# Exploring substitutions in a minibinder against a CesT family chaperone

The target is a CesT family type III secretion system chaperone from an unclassified Pseudomonas.

Target sequence: MDMTPAGLLVREICEYLNVDVHSSDLGVVLIEKDGQQWRIDAAEIGQRLIISSDLTTLELEGFAADYYLSMNANLELMRGAWIGLGLDKVLRLYHQESLQGLIAPQVVKILERLVGLHRHIIENKI

Starting binder sequence: SEELDELIRILRNLRKLLEDEEDRENIEELIEAIKDRDVEEFFRVQFELITRNPDPIINPILGNIGIIYYVIVKEEES

A model of the two together, with the target as the first chain:
Amino acid sequence: MDMTPAGLLVREICEYLNVDVHSSDLGVVLIEKDGQQWRIDAAEIGQRLIISSDLTTLELEGFAADYYLSMNANLELMRGAWIGLGLDKVLRLYHQESLQGLIAPQVVKILERLVGLHRHIIENKI
Amino acid sequence: SEELDELIRILRNLRKLLEDEEDRENIEELIEAIKDRDVEEFFRVQFELITRNPDPIINPILGNIGIIYYVIVKEEES
């Protein structure tokens, strides 16, 4: 089975990070970084790399939702990352990049910023 | 509901900002999913739209719409 360009990028990212790949051959990798669990999805069809990490399970009381809604409105802090909800009721921090011309060092730099943002969001929740 | 009508209104305004016909169609699908209370379809289409369009402004707005929509639907069920 041939490796896709997305799969090759994922492999290069894992090599650059010196971490084991726990993935399918379809461009999915799970990474633990600084106590955070990160998922990187490299999709050929959309030509997108999607980086995500769990923040919390959504609680129906409005206070928690307001905090996350305000983070999405903070364009300077988020700089293109966003908080989204999945069907599993988990709020996640997301970021996406075009696969066009994307190389592993660039992804690692993005991931480092996202790790800091993730920590900021968790630590500043009231 | 007034709350869901507001979400639909926001989506219609976002559609005006999109030039790609498939992206505009995805917005229409989000609107229909809201009307139908089809939560699974909403999130499937939202993710497709976001993965097609790397917009640092639109993606957080869609994220918030999804959070708000889910809360409204679940409150209706309780």
């Amino acid at each position: 089975m041939d490796m896709t360009p997305a799969g090759l990028l994922v492999r290069e990212i894992c090599e650059y990070l010196n971490v084991d790949v726990h993935s399918s051959d379809l461009g999915v990798v799970l990474i633990e970084k600084d106590g955070q669990q990160w998922r990187i999805d490299a999709a050929e069809i959309g030509q997108r790399l999607i980086i995500s990490s769990d923040l919390t399970t959504l609680e129906l009381e409005g206070f928690a939702a307001d905090y996350y809604l305000s983070m999405n409105a903070n364009l300077e802090l988020m700089r293109g990352a966003w908080i989204g909800l999945g069907l599993d009721k988990v709020l996640r921090l997301y970021h996406q990049e075009s696969l066009q011309g994307l190389i592993a060092p660039q992804v690692v730099k993005i991931l480092e910023r996202l790790v800091g943002l993730h920590r900021h969001i968790i630590e500043n929740k009231i | 509901s007034e709350e869901l009508d507001e979400l639909i209104r926001i989506l219609r305004n976002l559609r005006k900002l999109l030039e790609d016909e498939e992206d505009r169609e995805n917005i229409e699908e989000l609107i229909e999913a809201i009307k139908d209370r089809d939560v699974e379809e909403f999130f499937r289409v939202q993710f497709e739209l976001i993965t097609r369009n790397p917009d640092p402004i639109i993606n957080p707005i869609l994220g918030n719409i999804g959070i708000i929509y889910y809360v409204i639907v679940k409150e209706e069920e309780s």

All structures and outcomes described here were computed, and none was measured.

## Round 1: T51F and P60S

In the starting binder, T51 of helix 3 rested against target I50, and P60 of helix 4 against target N72 and W82. Bearing both substitutions, the binder was predicted to bind more strongly, and it became the current lead. F51 added target W82 and Y94, while S60 kept only N72. Extra aromatic contact may have helped, though serine could deserve the credit.

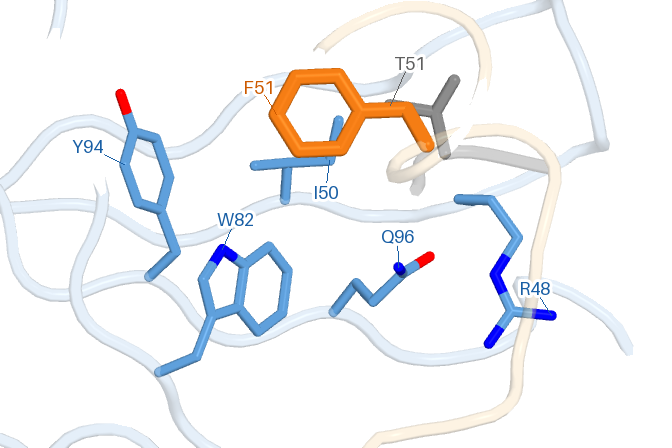
T51F near target I50, W82 and Y94, with the old side chain gray, the new one orange and target residues blue. Each close-up shows one of several predicted models, with close polar atoms joined by dashes; the description keeps to bonds found in a majority of the models.

## Round 2: E40L, N59V and N64M

Binder E40 touched target L87, N59 touched target W82, and N64 lay against target L69 and N72, hydrogen-bonding to the former's backbone and to the latter. What these substitutions did, basically, was sharply reduce predicted binding. No reliable complex emerged, and the lead stood. Methionine cannot reproduce asparagine's hydrogen bonds, making position 64 a plausible culprit.

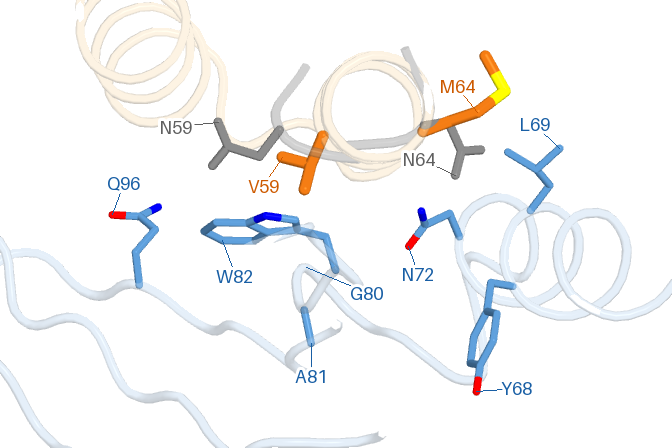
N64M and N59V near target L69, N72 and W82.

## Round 3: R52M, P54Y and I67L

Binder R52 had no stable partner, loop residue P54 grazed target R48, and I67 nestled among target F63, L69 and L91. The prediction for this trio: a much worse binder, which was discarded. M52 brushed target R48 and Y54 hydrogen-bonded to it, but L67 lost F63. Binder F51 and K74 also lost target W82 and L60, respectively, so weakened packing may have outweighed the new bond.

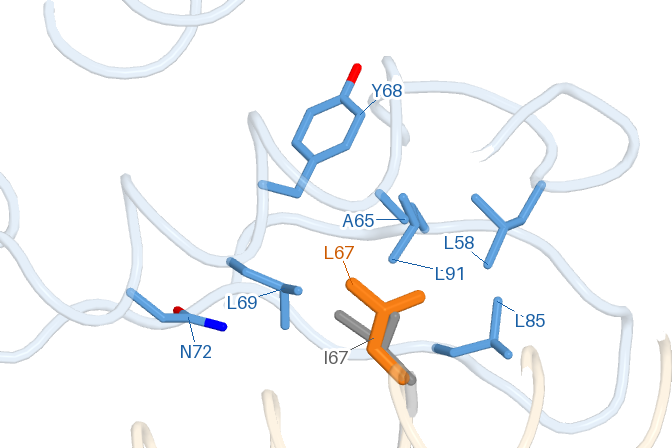
I67L near target L69 and L91.

## Round 4: V39D and I67L

Binder V39 skimmed target L87, while I67 met target F63, L69 and L91. With these substitutions, the binder was predicted to bind less strongly than the current lead, which was retained. D39 still skimmed L87, and L67 traded F63 for target Y68. Leucine had now featured in both setbacks involving this position, suggesting that isoleucine's branching fitted better, although the new charge could also have hurt.

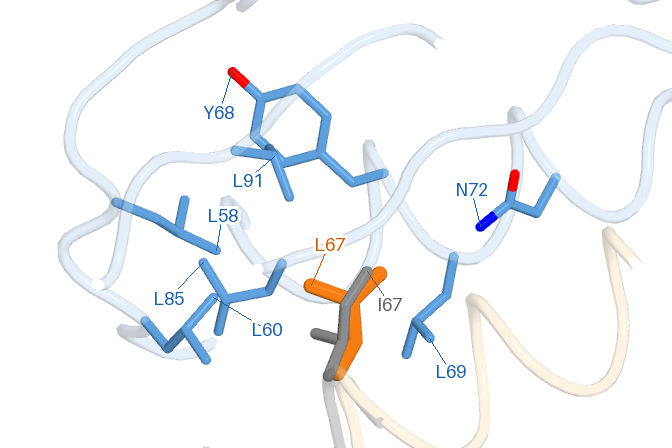
I67L near target Y68, L69 and L91.

## Round 5: F43L and P56S

Binder F43, in helix 3, leaned on target L85 and L87, and P56, in helix 4, on target G80. What the pair did was boost predicted binding, giving a new lead. L43 touched target L85 and K89, and S56 stayed at G80. Binder I67 gained target I83 and K74 moved from target L60 to F63, although E40 and F51 lost contacts. The smaller leucine perhaps let the helices settle differently.

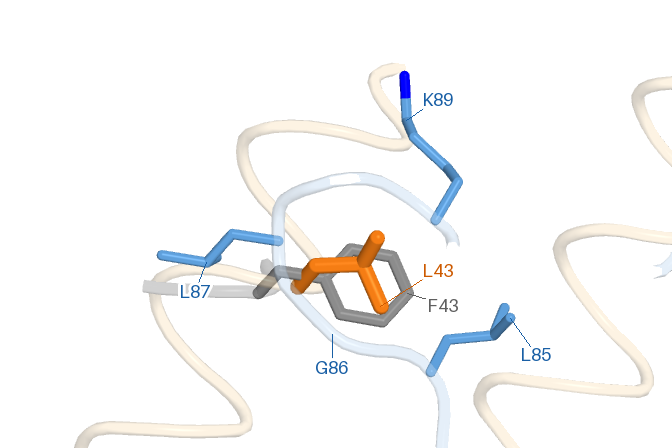
F43L near target L85, L87 and K89.

## Round 6: F51T and N53I

Binder F51 now lay against target I50 alone, and the backbone of loop residue N53 hydrogen-bonded to target Q96. F51T with N53I: essentially no change in predicted binding, so the lead kept F51 and N53. Both interactions survived, although some packing elsewhere was lost. A backbone bond needs no particular side chain, and phenylalanine appeared dispensable in this combination.

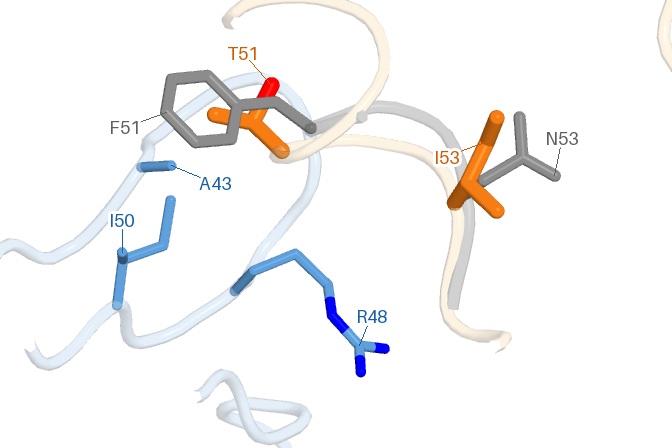
F51T and N53I near target A43, R48 and I50.

## Round 7: N59M, S60D and Y70H

In binder helix 4, N59 touched target W82, S60 lightly met target N72, A81 and W82, and Y70 lay across target L58, L85 and K89. Carrying these substitutions, the binder was expected to bind far less strongly, and it was dropped. The model could not place it with confidence. A charge near tryptophan, or a more polar ring among leucines, might have been responsible.

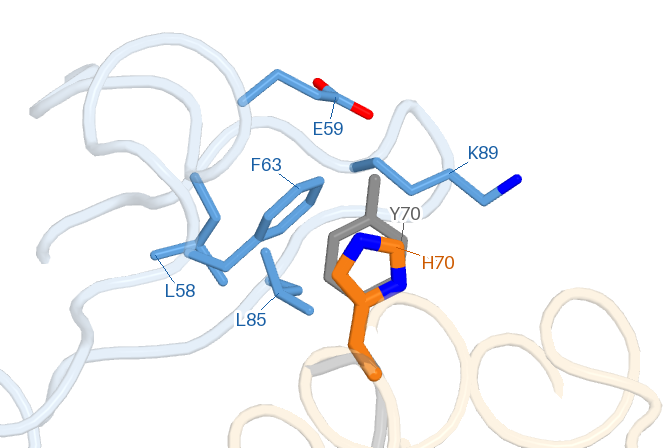
Y70H, laid onto the earlier design's pose, near target L58, L85 and K89.

## Round 8: L43W and P54D

Binder L43 sat against target L85 and K89, and P54 just reached target R48 and Q96. Together, these substitutions greatly reduced predicted binding and were not kept. W43 shifted to target G86 and L87, and D54 formed a salt bridge with R48. Despite gains elsewhere, binder I67 lost target I83 and K74 lost target F63. The bulky indole may have displaced the binder, at a cost no salt bridge repaid.

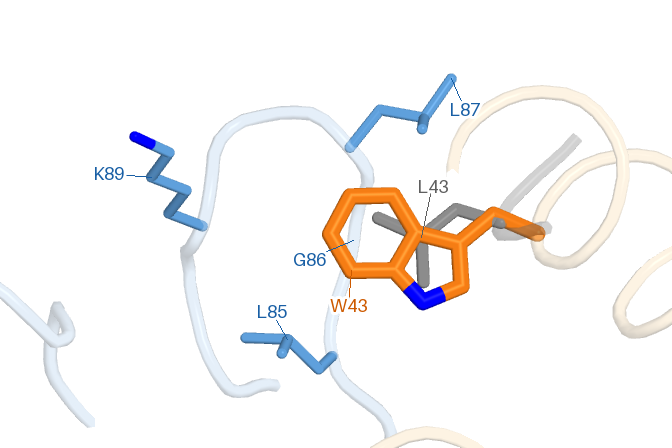
L43W near target L85, G86, L87 and K89.

## Round 9: R44E, I68F and Y70S

Binder R44 grazed target L87, I68 rested on target L69, and Y70 covered target L58, L85 and K89. The computed verdict: a far worse binder, leaving the lead in place. E44 drew closer to L87, but F68 only brushed L69, and S70 made faint contact with target L58, L60 and L85. Serine was probably too small to cover this hydrophobic patch.

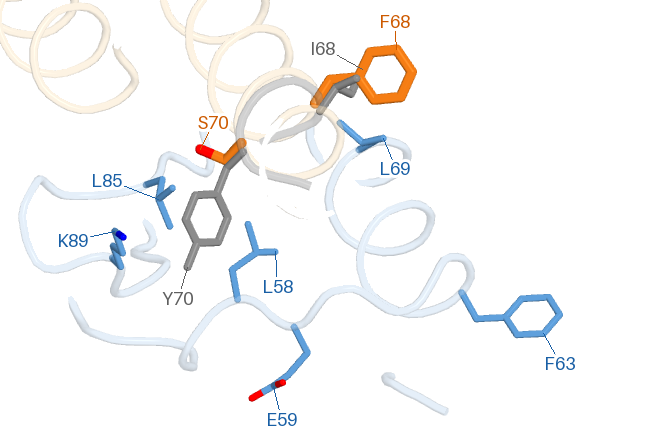
Y70S and I68F near target L58, L69, L85 and K89.

## Round 10: F47H, N59L and N64S

Binder F47, in helix 3, spanned target L85, G86, L87 and Y94. N59 touched target W82, and N64 hydrogen-bonded to target N72 and the L69 backbone. Bearing these substitutions, the binder was modelled as binding more strongly and became the current lead.

H47 retained only L87, L59 contacted W82 and target Q96, and S64 kept the bond to N72. Binder S60 gained a hydrogen bond to the N72 backbone, binder I50 reached target I50, and F51 reached target D41. Leucine suits a tryptophan surface and small serines may have allowed a closer approach, but no substitution was tested alone.

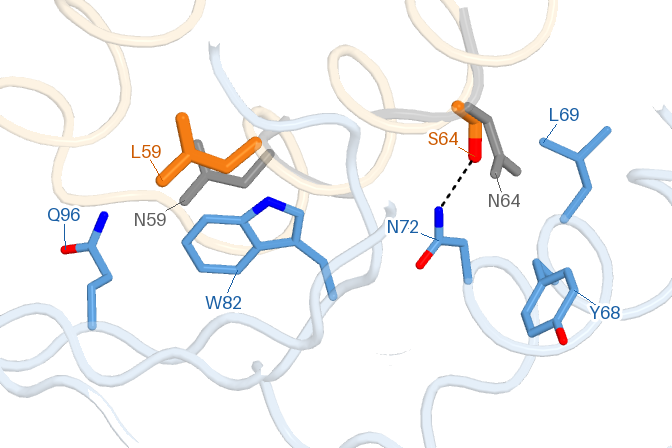
N64S and N59L near target L69, N72, W82 and Q96.

## Round 11: L59V, I67V and Y70R

Binder L59 touched target W82 and Q96, and I67 sat among target L58, L69, I83 and L91. Y70 contacted target L58, F63, L85 and K89 and hydrogen-bonded to target E59. What this set did was severely reduce predicted binding, so the lead stayed. No dependable binding arrangement was found. Shorter valines likely left gaps, while arginine brought positive charge near K89.

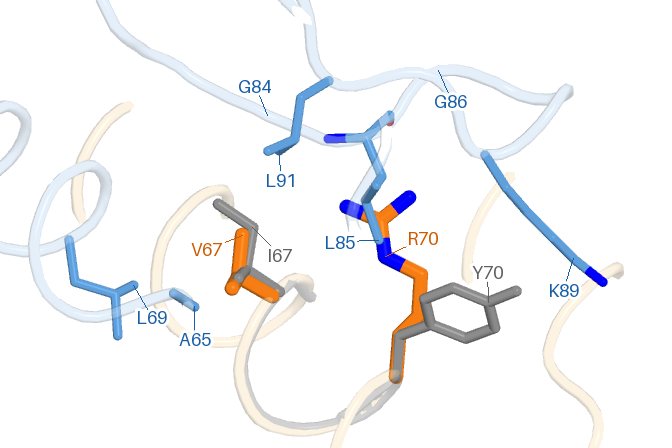
I67V and Y70R, laid onto the earlier design's pose, near target L69, L85, K89 and L91.

## Round 12: L59H and G63F

Binder L59 met target W82 and Q96, while G63, in helix 4, lay just within reach of target N72, I83 and G84. L59H plus G63F: a worse binder by prediction, and it was set aside. H59 kept only W82, F63 pressed against target W82 and G84, and binder L43 lost target L85. Replacing glycine may have wedged the helix away from the target strand.

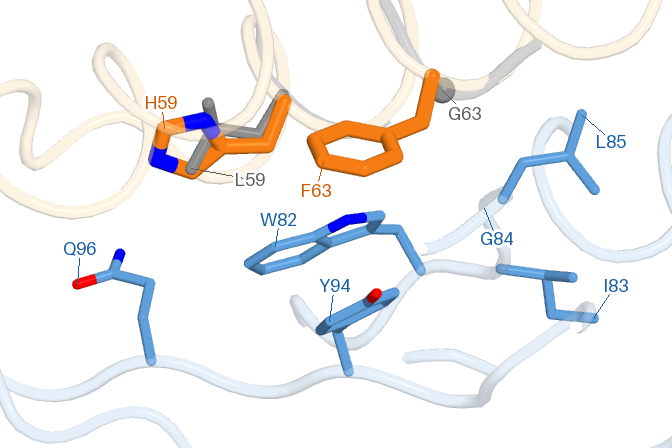
G63F and L59H near target W82, G84 and Q96.

## Round 13: N53V and Y70L

Binder N53 grazed target Q96, and Y70 bridged target L58, F63, L85 and K89 while bonding to E59. With both substitutions, the binder was predicted to bind about as strongly as before, and the lead was unchanged. L70 kept only L85, but binder I67 also reached it. New hydrogen bonds linked the binder's V53 and I50 backbones to Q96, and binder Q46 to the L85 backbone. These gains, with leucine's hydrophobicity, may have offset the missing ring.

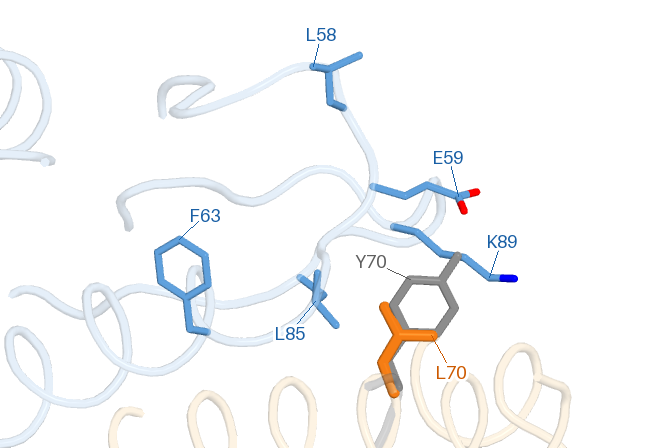
Y70L near target L58, E59, F63, L85 and K89.

## Round 14: V39N and Y70H

Binder V39 only brushed target K89, whereas Y70 held its broad patch and its bond to target E59. The substitutions cut predicted binding steeply and were rejected. N39 found no lasting partner, and H70 retained just target L58 and L85. Because leucine had been tolerated with even less contact, histidine's polarity seemed a likelier problem than its size, though V39N may have contributed.

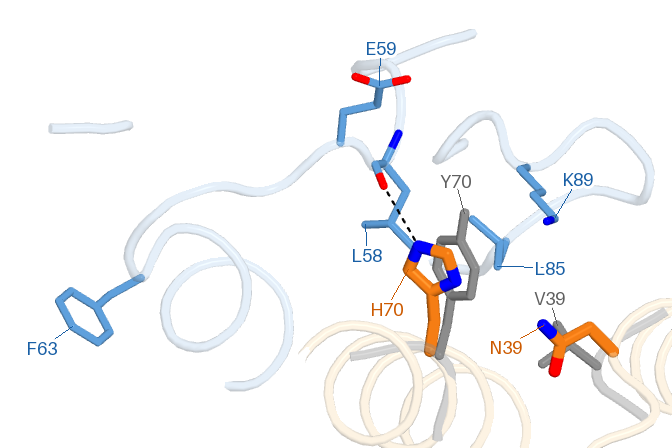
Y70H and V39N, with target L58, E59 and L85 among the residues drawn.

## Round 15: S64W, V71E and K74M

Along binder helix 4, S64 hydrogen-bonded to target N72, V71 skimmed target L58, F63 and A65, and K74 lay against target F63. The modelled result: a much worse binder that did not replace the lead. Its position on the target was uncertain. Tryptophan probably crowded a site suited to small polar residues, and glutamate put a charge beside hydrophobic ones.

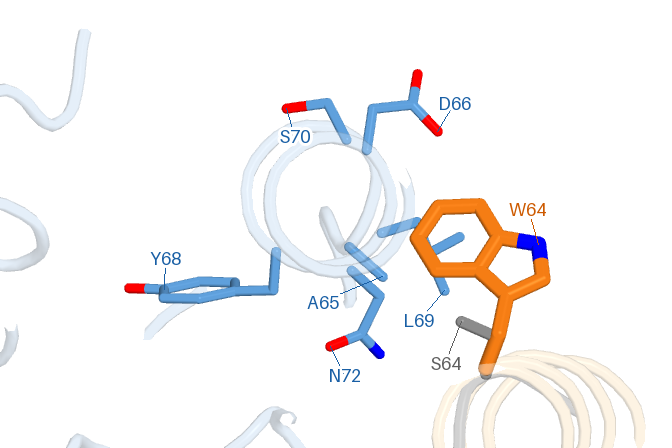
S64W, laid onto the earlier design's pose, near target L69 and N72.

## Round 16: L43V and K74Q

Binder L43 touched target L85 and L87, and K74 touched target F63. Bearing L43V and K74Q, the binder was predicted to bind less strongly, and neither was adopted. V43 reached only L87, Q74 had no consistent contact, and binder Y70 lost F63 too. Both replacements were shorter and apparently fell short of their hydrophobic partners.

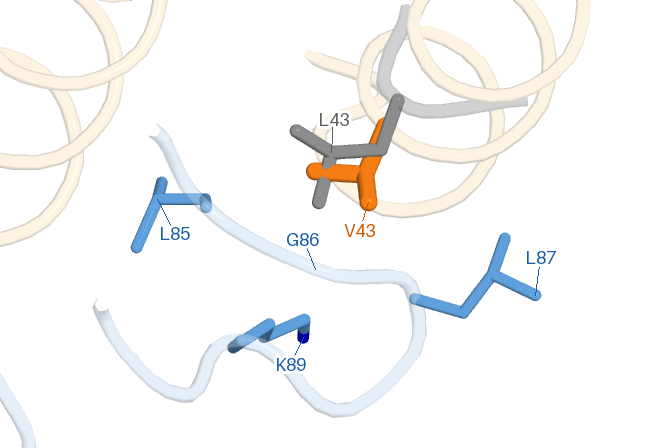
L43V near target L85 and L87.

## Round 17: P54Q and I68L

Binder P54 made slight contact with target Q96, and I68 rested on target L69. What these substitutions did, basically, was leave predicted binding about as it was, so the lead stood. The Q54 backbone hydrogen-bonded to Q96, and L68 still met L69. Position 68 seemed to accept either aliphatic shape, and the added bond brought no evident benefit.

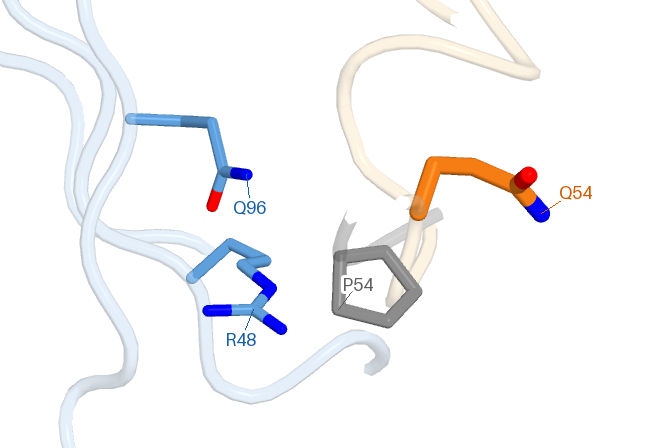
P54Q near target R48 and Q96.

## Round 18: G63K and I67T

Binder G63 lay near target N72, I83 and G84, and I67 was enclosed by target L58, L69, I83 and L91. G63K with I67T: a far worse predicted binder, also discarded. No convincing complex was obtained. Lysine likely lacked room, while threonine brought a hydroxyl into a hydrophobic pocket.

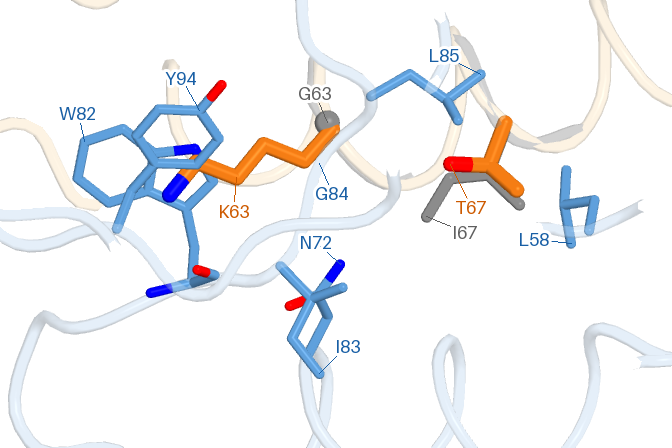
I67T and G63K, laid onto the earlier design's pose, near target L58, N72, I83 and G84.

## The resulting design

The best design was the lead from round 10, carrying F43L, F47H, T51F, P56S, N59L, P60S and N64S. It was predicted to bind far better than the starting binder, with a confidently modelled interface.

Final binder sequence: SEELDELIRILRNLRKLLEDEEDRENIEELIEAIKDRDVEEFLRVQHELIFRNPDSIILSILGSIGIIYYVIVKEEES

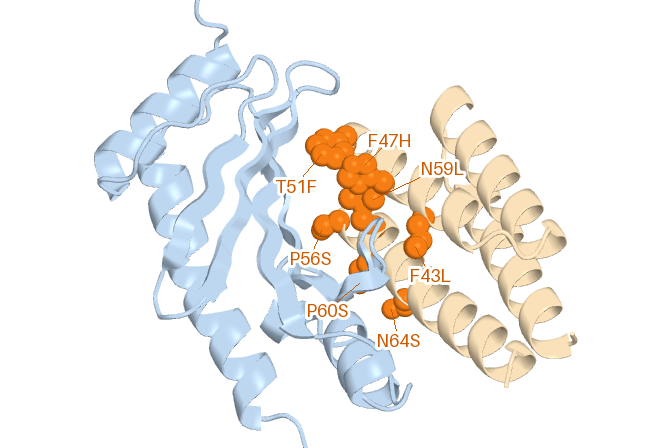
The whole final complex, with the target pale blue, the binder pale orange and side chains that differ from the start as orange spheres.

## What this target wants from a binder

Substitutions always came in groups, so these preferences are inferences. In binder helix 4, the predictions favored isoleucine at 67, among target L58, L69, I83 and L91, and a sizeable hydrophobic residue at 70, over target L85. Tyrosine served there, and leucine was tolerated alongside N53V. They also favored leucine at 59 against target W82, glycine at 63, and serines at 60 and 64 bonding to target N72. Binder position 68 accepted isoleucine or leucine, and K74 supplied contact with target F63.

In binder helix 3, the predictions favored leucine at 43, against target L85 and L87, over tryptophan or valine. Binder I50 and F51 covered target I50, although threonine was tolerated at 51, and binder E40 formed a salt bridge with target K89.

The predictions argued against bulk at binder positions 63 and 64, smaller or differently branched residues at 67, and histidine, serine or arginine at 70. New polar bonds from binder position 54 never came with a predicted gain, so preserving close hydrophobic packing looked like the first priority.